The target was a winged helix-turn-helix domain-containing protein from Eubacteriales.

Target sequence: GRKIDFTNKEYDLLVYLAEHQGRVISREELLDRVWGYEYVGDCRTVDIHVRRVRKKLDEDKNSSIIETVFGVGYKLV

Starting antibody Fv, with heavy (HC) and light (LC) chains each numbered sequentially: VH: EVQLQQSGAEVVRSGASVKLSCTASGFTITDVAIHWVKQRPEKGLEWIGWIEGKSITLYVPKFQGKATMTADTSSNTAYLQLSSLTSEDTAVYYCNAFDIDEDTTKDYWGQGTLVTVSA VL: DIVMTQSQKFMSTSVGDRVSITCKASQNIRNNLAWYQQKPGQSPKLMIYSATSRFTGVPDRFTGSGSGTDFTLTISNMQSEDLADYFCQQYYSEPYTFGAGTKLELK

Modelled complex:
Amino acid sequence: GRKIDFTNKEYDLLVYLAEHQGRVISREELLDRVWGYEYVGDCRTVDIHVRRVRKKLDEDKNSSIIETVFGVGYKLV
Amino acid sequence: EVQLQQSGAEVVRSGASVKLSCTASGFTITDVAIHWVKQRPEKGLEWIGWIEGKSITLYVPKFQGKATMTADTSSNTAYLQLSSLTSEDTAVYYCNAFDIDEDTTKDYWGQGTLVTVSA
Amino acid sequence: DIVMTQSQKFMSTSVGDRVSITCKASQNIRNNLAWYQQKPGQSPKLMIYSATSRFTGVPDRFTGSGSGTDFTLTISNMQSEDLADYFCQQYYSEPYTFGAGTKLELK
């Protein structure tokens, strides 16, 4: 939303998912595209950032517009 | 001091249900994903799934219907309910919080809860 | 499901030895591999994450190596307190899966 404060990575993550709305994006792709192909990091960093974005967007709700797709990755619904 | 404290051992009858608890201290359970892991001596460790926030869950398909994960923010406690118990459910069950961030790493395990299913 | 294979179920060793425990993933998991230590009656204890990174408080004698499909945990200068079960775990893709474990024993 307009008044939600995202870190740069949180924002970039959300934008990437939104640009591919309805498509399931793997953790590997999110890491490579949001953190960069040269970033030597752990895919679990993606999970933490998704959790933080979910918390900021869906604080008062029992569900999220970001869906975890078992064995594949994440999708903006 | 950060810890996950699990409820005590259970002996329950086949066909019954049991609800295990995992209480966090030193952090808020809604800040992490709480994973549940089943351990049997000859079958090793099996990941059941995770719960994050109030009710966002992911289950390994074979545990859907068997396991139900919930959380209570007022008591800072995550729960694992196991239904329609059989001898295959006899195991130690762990709760775990495992996060790798760019500059910090956290790994916390509860002490485990033994569930014994009797005939 | 990604199968994690630890071909060595038991390893006999002595204090002071260099021990290497192997773990093979059935597909490329990049660096998304953890090593856990578990002693009887205790919960697992994280030793290595991201294949090569030592968790806080883990002694320097524990070294993780490998990427992709082939991973190794090496214990240099083996100590008696290092006698335990060691499991690898992948967290690349659900379901997260564990190796069957390698138990270190005294000769």
């Amino acid at each position: 939303g307009r008044k939600i404060d995202f870190t740069n990575k949180e924002y970039d993550l959300l934008v990437y998912l939104a640009e591919h709305q309805g498509r399931v994006i793997s953790r590997e792709e999110l890491l490579d595209r949001v953190w960069g192909y040269e970033y030597v990091g752990d895919c679990r960093t993606v999970d933490i950032h998704v959790r933080r974005v979910r918390k900021k967007l869906d604080e008062d709700k029992n569900s999220s517009i970001i869906e975890t797709v078992f064995g594949v990755g994440y999708k903006l619904v | 001091e950060v810890q996950l404290q699990q409820s005590g051992a259970e002996v329950v009858r086949s066909g019954a249900s049991v609800k295990l608890s995992c209480t966090a201290s030193g952090f808020t359970i809604t800040d992490v994903a709480i994973h549940w892991v089943k351990q049997r001596p000859e079958k090793g460790l099996e990941w059941i799934g995770w719960i994050e926030g109030k009710s966002i869950t992911l289950y390994v398909p074979k545990f859907q219907g068997k396991a139900t994960m919930t959380a209570d923010t007022s008591s800072n406690t995550a729960y694992l309910q196991l239904s329609s118990l059989t001898s295959e459910d006899t195991a130690v069950y762990y709760c775990n919080a495992f996060d790798i961030d760019e500059d910090t790493t956290k790994d916390y395990w509860g002490q485990g809860t033994l569930v014994t299913v009797s005939a | 499901d990604i199968v994690m294979t630890q071909s060595q179920k038991f390893m006999s060793t002595s204090v002071g030895d260099r021990v290497s425990i192997t773990c093979k993933a059935s597909q490329n998991i990049r660096n998304n591999l953890a090593w856990y230590q578990q002693k009887p009656g205790q919960s697992p204890k994280l030793m290595i994450y991201s294949a090569t990174s030592r968790f806080t408080g883990v002694p320097d004698r524990f070294t993780g190596s490998g990427s992709g499909t082939d991973f190794t945990l090496t214990i240099s200068n083996m100590q008696s307190e290092d006698l335990a079960d060691y499991f690898c775990q992948q967290y690349y893709s659900e379901p997260y899966t564990f190796g069957a474990g390698t138990k270190l024993e005294l000769k």

The structures were computed rather than measured, so every effect on binding is a prediction.

## Mutant 1: HC L58H and I100L

HC L58, in CDR-H2, lay against target T68 and F70. HC I100, in CDR-H3, touched target D42 and R44 and hydrogen-bonded to T45 through its backbone. The mutant was predicted to bind far worse than the starting design. It could not be placed reliably on the target, so neither change could be singled out.

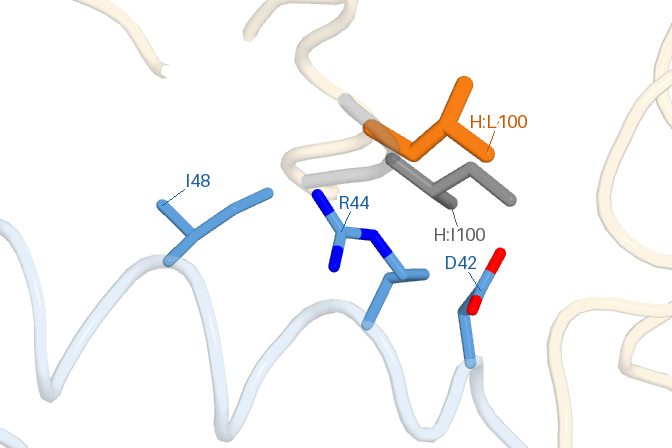
HC I100L near target D42, R44 and I48, with the old side chain gray, the new one orange and target residues blue. Only one of the repeated predictions is pictured each time, with dashes for its possible hydrogen bonds; the description keeps to bonds found in a majority of the models.

## Mutant 2: HC D101W, LC R30K and E94Y

HC D101 touched target I48 and paired with R52. LC R30, in CDR-L1, formed salt bridges with target E28 and D32. LC E94, in CDR-L3, paired with target R27, rested on F70 and hydrogen-bonded to the G71 backbone.

The modelled interface deteriorated. The tryptophan found no stable partner, the lysine only grazed target E28, and the tyrosine kept just F70. Losing these charge pairs was a plausible cause.

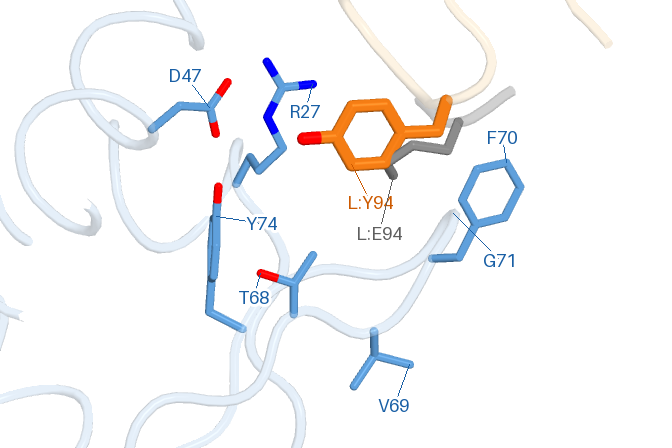
LC E94Y near target R27, F70 and G71.

## Mutant 3: LC S93D

LC S93, in CDR-L3, hydrogen-bonded to the backbone of target G71. Its replacement underperformed in silico. Aspartate still touched G71 but lost the bond, perhaps because a carboxylate, unlike a hydroxyl, cannot donate hydrogen to a backbone carbonyl.

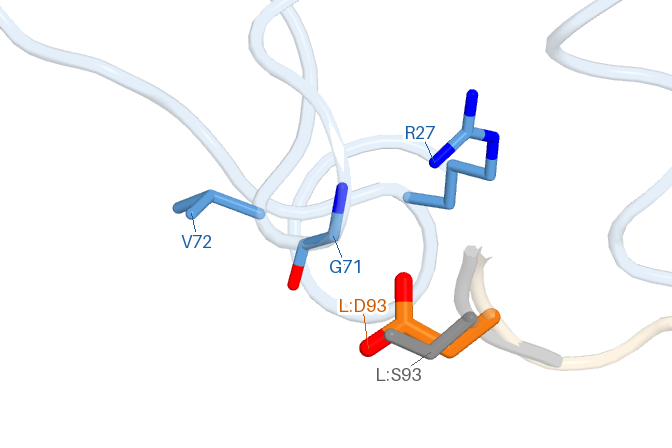
LC S93D beside target R27, G71 and V72.

## Mutant 4: LC R30V and E94Y

LC R30 paired with target E28 and D32, while LC E94 engaged target R27, F70 and G71. Predicted binding was worse. Valine made no lasting contact, and tyrosine lay against target T68 and F70, apparently a poor exchange for the salt bridges.

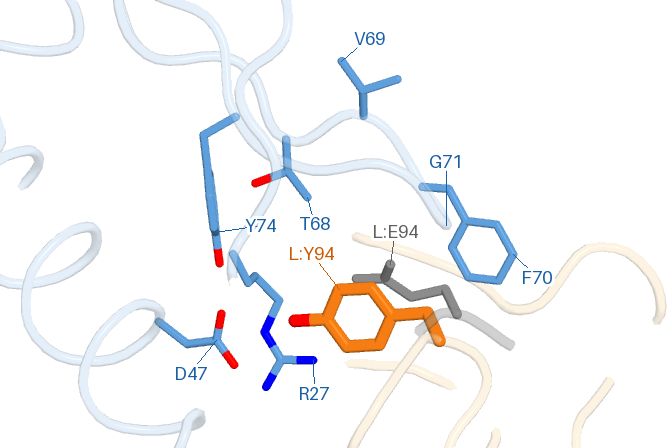
LC E94Y near target R27, T68 and F70.

## Mutant 5: HC Y59D and LC S93E

HC Y59, in CDR-H2, brushed target F70, and LC S93 bonded to the target G71 backbone. This pair underperformed badly in silico, leaving no trustworthy bound structure. Together with mutant 3, it hinted that an acid was unwelcome at LC 93, although HC Y59D could also have been responsible.

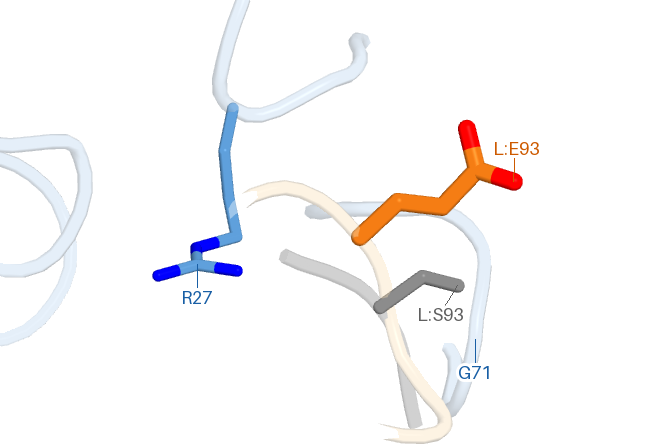
LC S93E beside target R27 and G71.

## Mutant 6: HC I100G

HC I100 sat against target D42 and R44, with a backbone hydrogen bond to T45. The mutant was predicted to bind better and became the current lead.

The glycine backbone bonded to target R52, which also gained a salt bridge from HC D99, while HC D99 and D101 left target I48. LC N31 gained a bond to the target V40 backbone. Glycine's small size and flexibility probably let CDR-H3 settle into a better position.

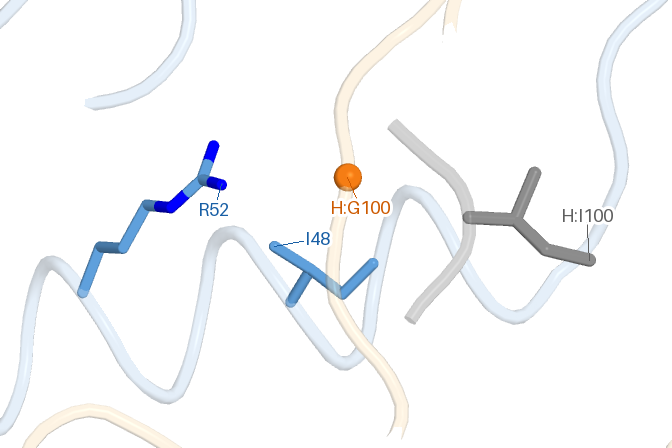
HC I100G near target I48 and R52, with the old binder laid onto the new pose.

## Mutant 7: HC W50F and I56L, LC Y92R

In CDR-H2, HC W50 touched target T68, and HC I56 skimmed target N62 and S64. LC Y92, in CDR-L3, hydrogen-bonded to target E28. Against the current lead, the modelled interface deteriorated.

Phenylalanine lost target T68, leucine met R54, and arginine paired with E28. LC N31 also lost its bonds to the target V40 and G41 backbone. The losses may have outweighed the new salt bridge.

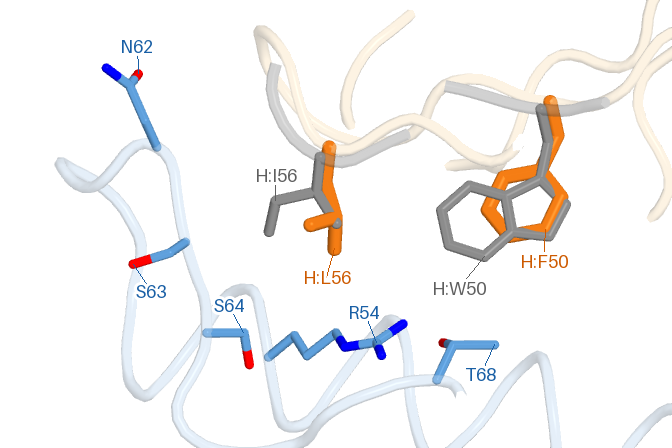
HC I56L and W50F near target R54, N62 and T68.

## Mutant 8: HC I56R and LC R30Y

HC I56 had only slight contact with target N62 and S64, whereas LC R30 paired with target E28 and D32. Predicted binding was about the same, and neither change was kept.

The new arginine bonded to the backbone of target D58 and K61 and lay along N62 and S63. Tyrosine touched target E28 but could form no salt bridges. A gain on one chain may have offset a loss on the other.

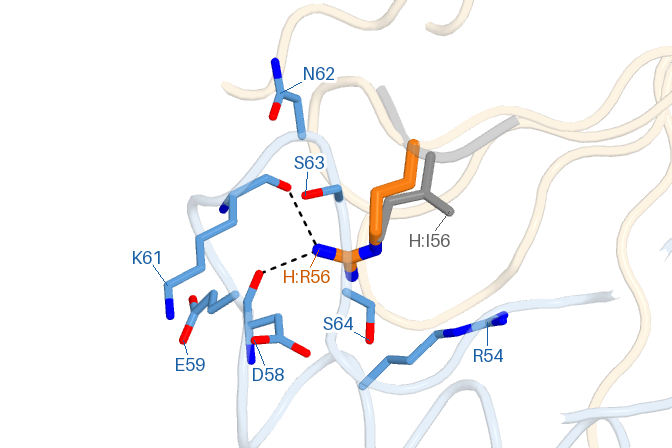
HC I56R near target D58, K61, N62 and S63.

## Mutant 9: LC E94K

LC E94 paired with target R27 and touched F70 and G71. With its charge reversed, the design was predicted to bind much worse. Lysine kept target F70 and found a salt bridge to D47, but it put a positive charge beside R27. Attraction had probably turned into repulsion.

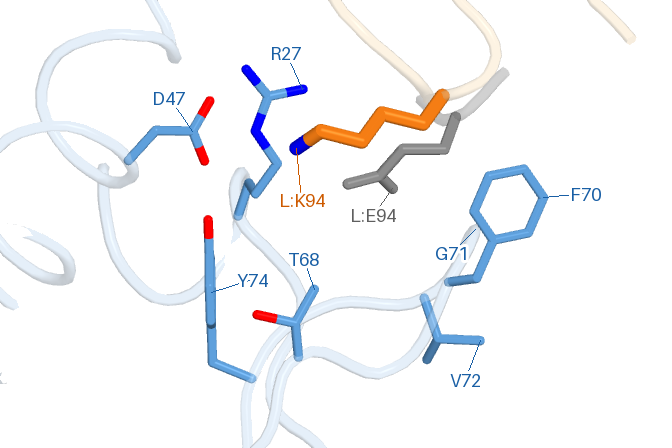
LC E94K near target R27, D47 and F70.

## Mutant 10: LC N32W, Y92M and E94M

LC N32, in CDR-L1, bonded to the backbone of target C43. LC Y92 bonded to target E28, and LC E94 paired with target R27. The modelled interface deteriorated sharply.

Tryptophan spread across target R27, E28, L31 and C43. LC M92 made a backbone bond to target R27, and LC M94 retained only F70. Added hydrophobic contact seemingly could not replace the polar side-chain interactions.

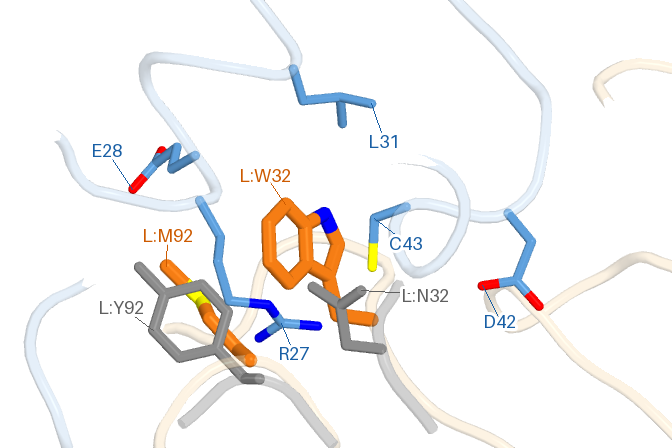
LC N32W and Y92M near target R27, E28, L31 and C43.

## Mutant 11: LC R30I, N32L and E94M

LC R30 engaged target E28 and D32, LC N32 the target C43 backbone, and LC E94 target R27. The mutant underperformed the current lead by a wide margin in silico. Its placement was too uncertain to read contacts from, but none of these hydrophobic side chains could have recreated the original polar bonds.

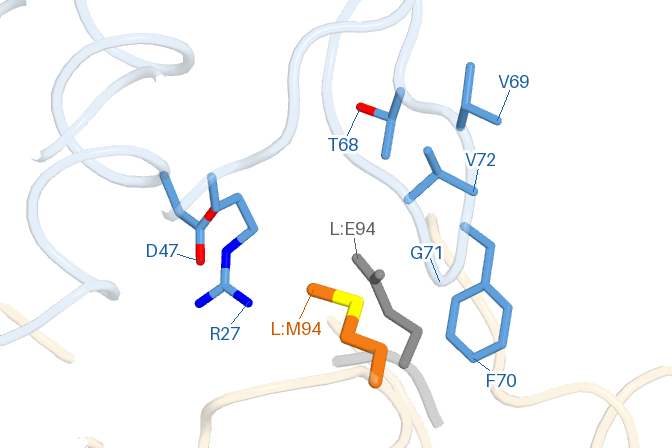
LC E94M near target R27, F70 and G71.

## Mutant 12: HC E102L, LC S50D and Y91N

HC E102, in CDR-H3, bonded to target W35 and touched Y39. LC S50, in CDR-L2, bonded to target D42, and LC Y91, in CDR-L3, to both D42 and R44. Predicted binding was far worse.

Leucine had no steady partner, and asparagine merely touched target R44. Aspartate bonded to the target D42 backbone but brought two negative charges together, a possible source of the penalty.

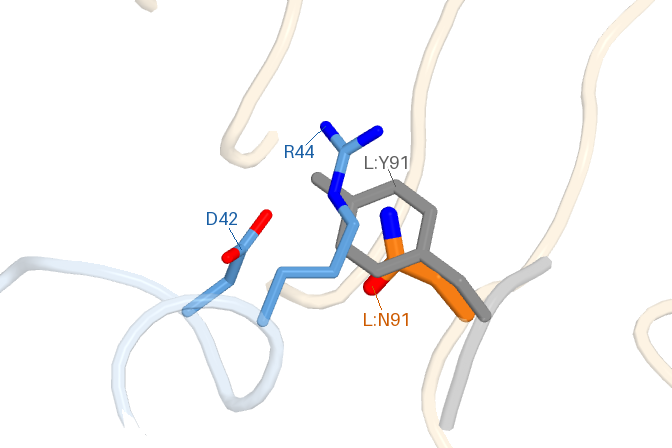
LC Y91N beside target D42 and R44.

## Mutant 13: HC D101N and LC N31T

In the current lead, HC D101 only grazed target R52. LC N31, in CDR-L1, bonded to the target V40 and G41 backbone and touched D42. Performance in silico was essentially unchanged, and the current lead stood.

Asparagine held no target contact, and threonine just brushed target G41. Both original side chains seemed dispensable, although a new bond from LC Y36 to target R44 may have compensated.

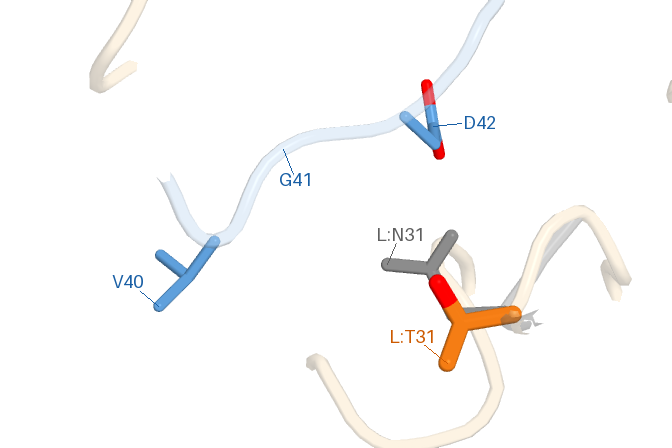
LC N31T beside target V40, G41 and D42.

## Mutant 14: HC S55R

HC S55, in CDR-H2, hydrogen-bonded to target N62. The modelled interface was about as good as before, so the change was dropped. Arginine also bonded to target N62 and rested against it, while HC K54 paired with target D60. The contacts did not explain why these additions brought no benefit.

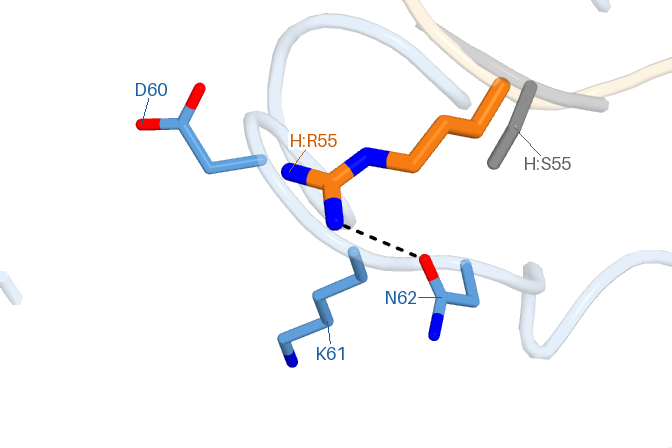
HC S55R beside target D60, K61 and N62.

## Mutant 15: LC E94V

LC E94 joined a salt bridge to target R27 with contacts to F70 and G71. The valine mutant was predicted to bind far worse. It kept only target F70, and new backbone bonds from LC Y91 and Y92 to R27 did not rescue it. Since valine is neutral, repulsion alone could not explain the results here; the glutamate's own bonds appeared to matter.

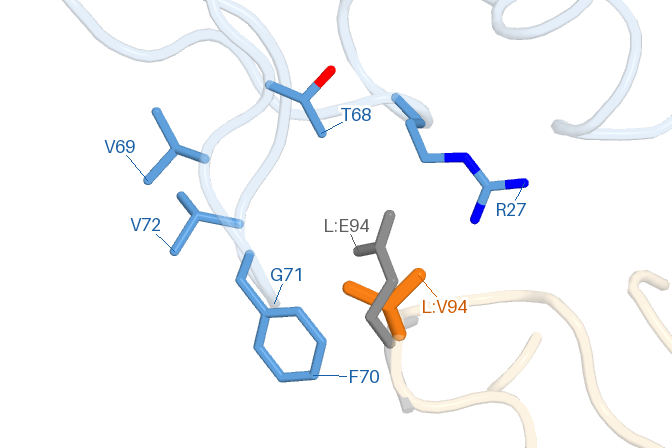
LC E94V near target R27, F70 and G71.

## Mutant 16: HC I56R and LC Y92K

HC I56 lightly touched target N62 and S64, and LC Y92 hydrogen-bonded to target E28. This mutant outperformed the current lead in silico and replaced it.

Arginine again reached the backbone of target D58 and K61, while lysine formed a salt bridge with target E28. Unlike mutant 8, this design retained LC R30, so the acidic patch faced added positive charge. That may have helped, but neither change was tested alone, and a similar salt bridge had not saved mutant 7.

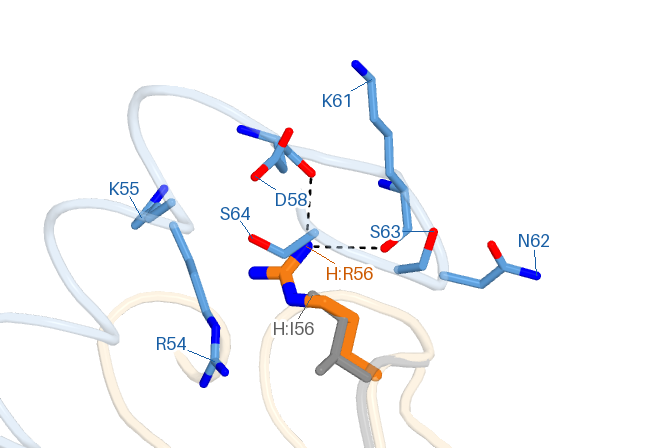
HC I56R near target D58, K61, N62 and S63.

## Mutant 17: HC T105V, LC Y91Q and S93T

HC T105, in CDR-H3, skimmed target R44. LC Y91 bonded to target D42 and touched R44, and LC S93 now simply rested on target G71. The modelled interface improved, and all three changes were carried forward.

Valine made no stable contact, and glutamine kept only target R44. Threonine hydrogen-bonded to target R27 and the G71 backbone, while HC T30 gained a backbone bond to target R51. The threonine's bonds offered a plausible explanation, though the changes were not separated.

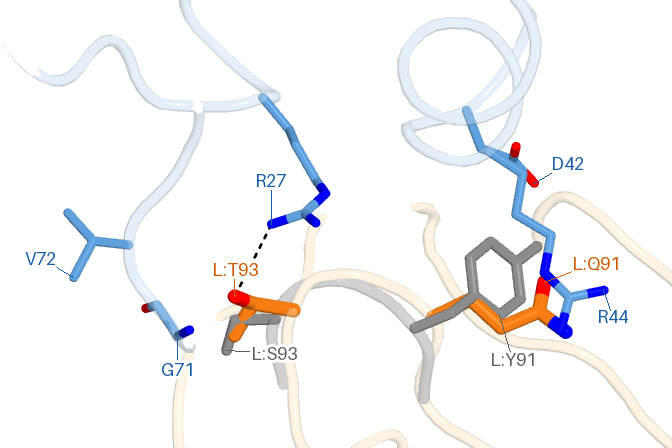
LC Y91Q and S93T near target R27, D42, R44 and G71.

## The final design

Mutant 17 was the best overall, combining HC I56R, I100G and T105V with LC Y91Q, Y92K and S93T. It was predicted to bind far better than the starting design, with a confidently modelled interface.

Final sequences: VH: EVQLQQSGAEVVRSGASVKLSCTASGFTITDVAIHWVKQRPEKGLEWIGWIEGKSRTLYVPKFQGKATMTADTSSNTAYLQLSSLTSEDTAVYYCNAFDGDEDTVKDYWGQGTLVTVSA VL: DIVMTQSQKFMSTSVGDRVSITCKASQNIRNNLAWYQQKPGQSPKLMIYSATSRFTGVPDRFTGSGSGTDFTLTISNMQSEDLADYFCQQQKTEPYTFGAGTKLELK

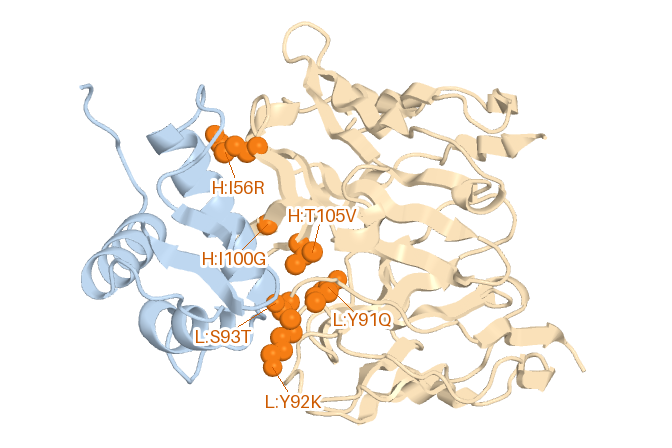
The final complex, with the target pale blue, the binder pale orange and side chains that differ from the start as orange spheres.

## What the predictions favored

The clearest preference was for glutamate at LC 94, facing target R27. Every mutant that replaced it fared worse in silico, even when contact with target F70 survived. Next door, the predictions favored a small hydroxyl side chain at LC 93 for the target G71 backbone, and disfavored acids. Target E28 and D32 were best met by positive charges, in the form of LC R30 and K92.

On the heavy chain, the predictions favored glycine at HC 100, the only improvement isolated to one change, which accompanied new bonds to target R52. Arginine at HC 56 reached the target D58 and K61 backbone, but improved predicted binding only in company with LC Y92K. Acidic HC D31, E52 and D99 met the target's basic R51, R52, R54 and K55, while hydrophobic HC L58, V60 and P61 covered target F70, although none of these was varied alone.

The predictions argued against placing like charges beside target R27 or D42, and against trading the polar bonds of LC N32 and E94 for hydrophobic contact.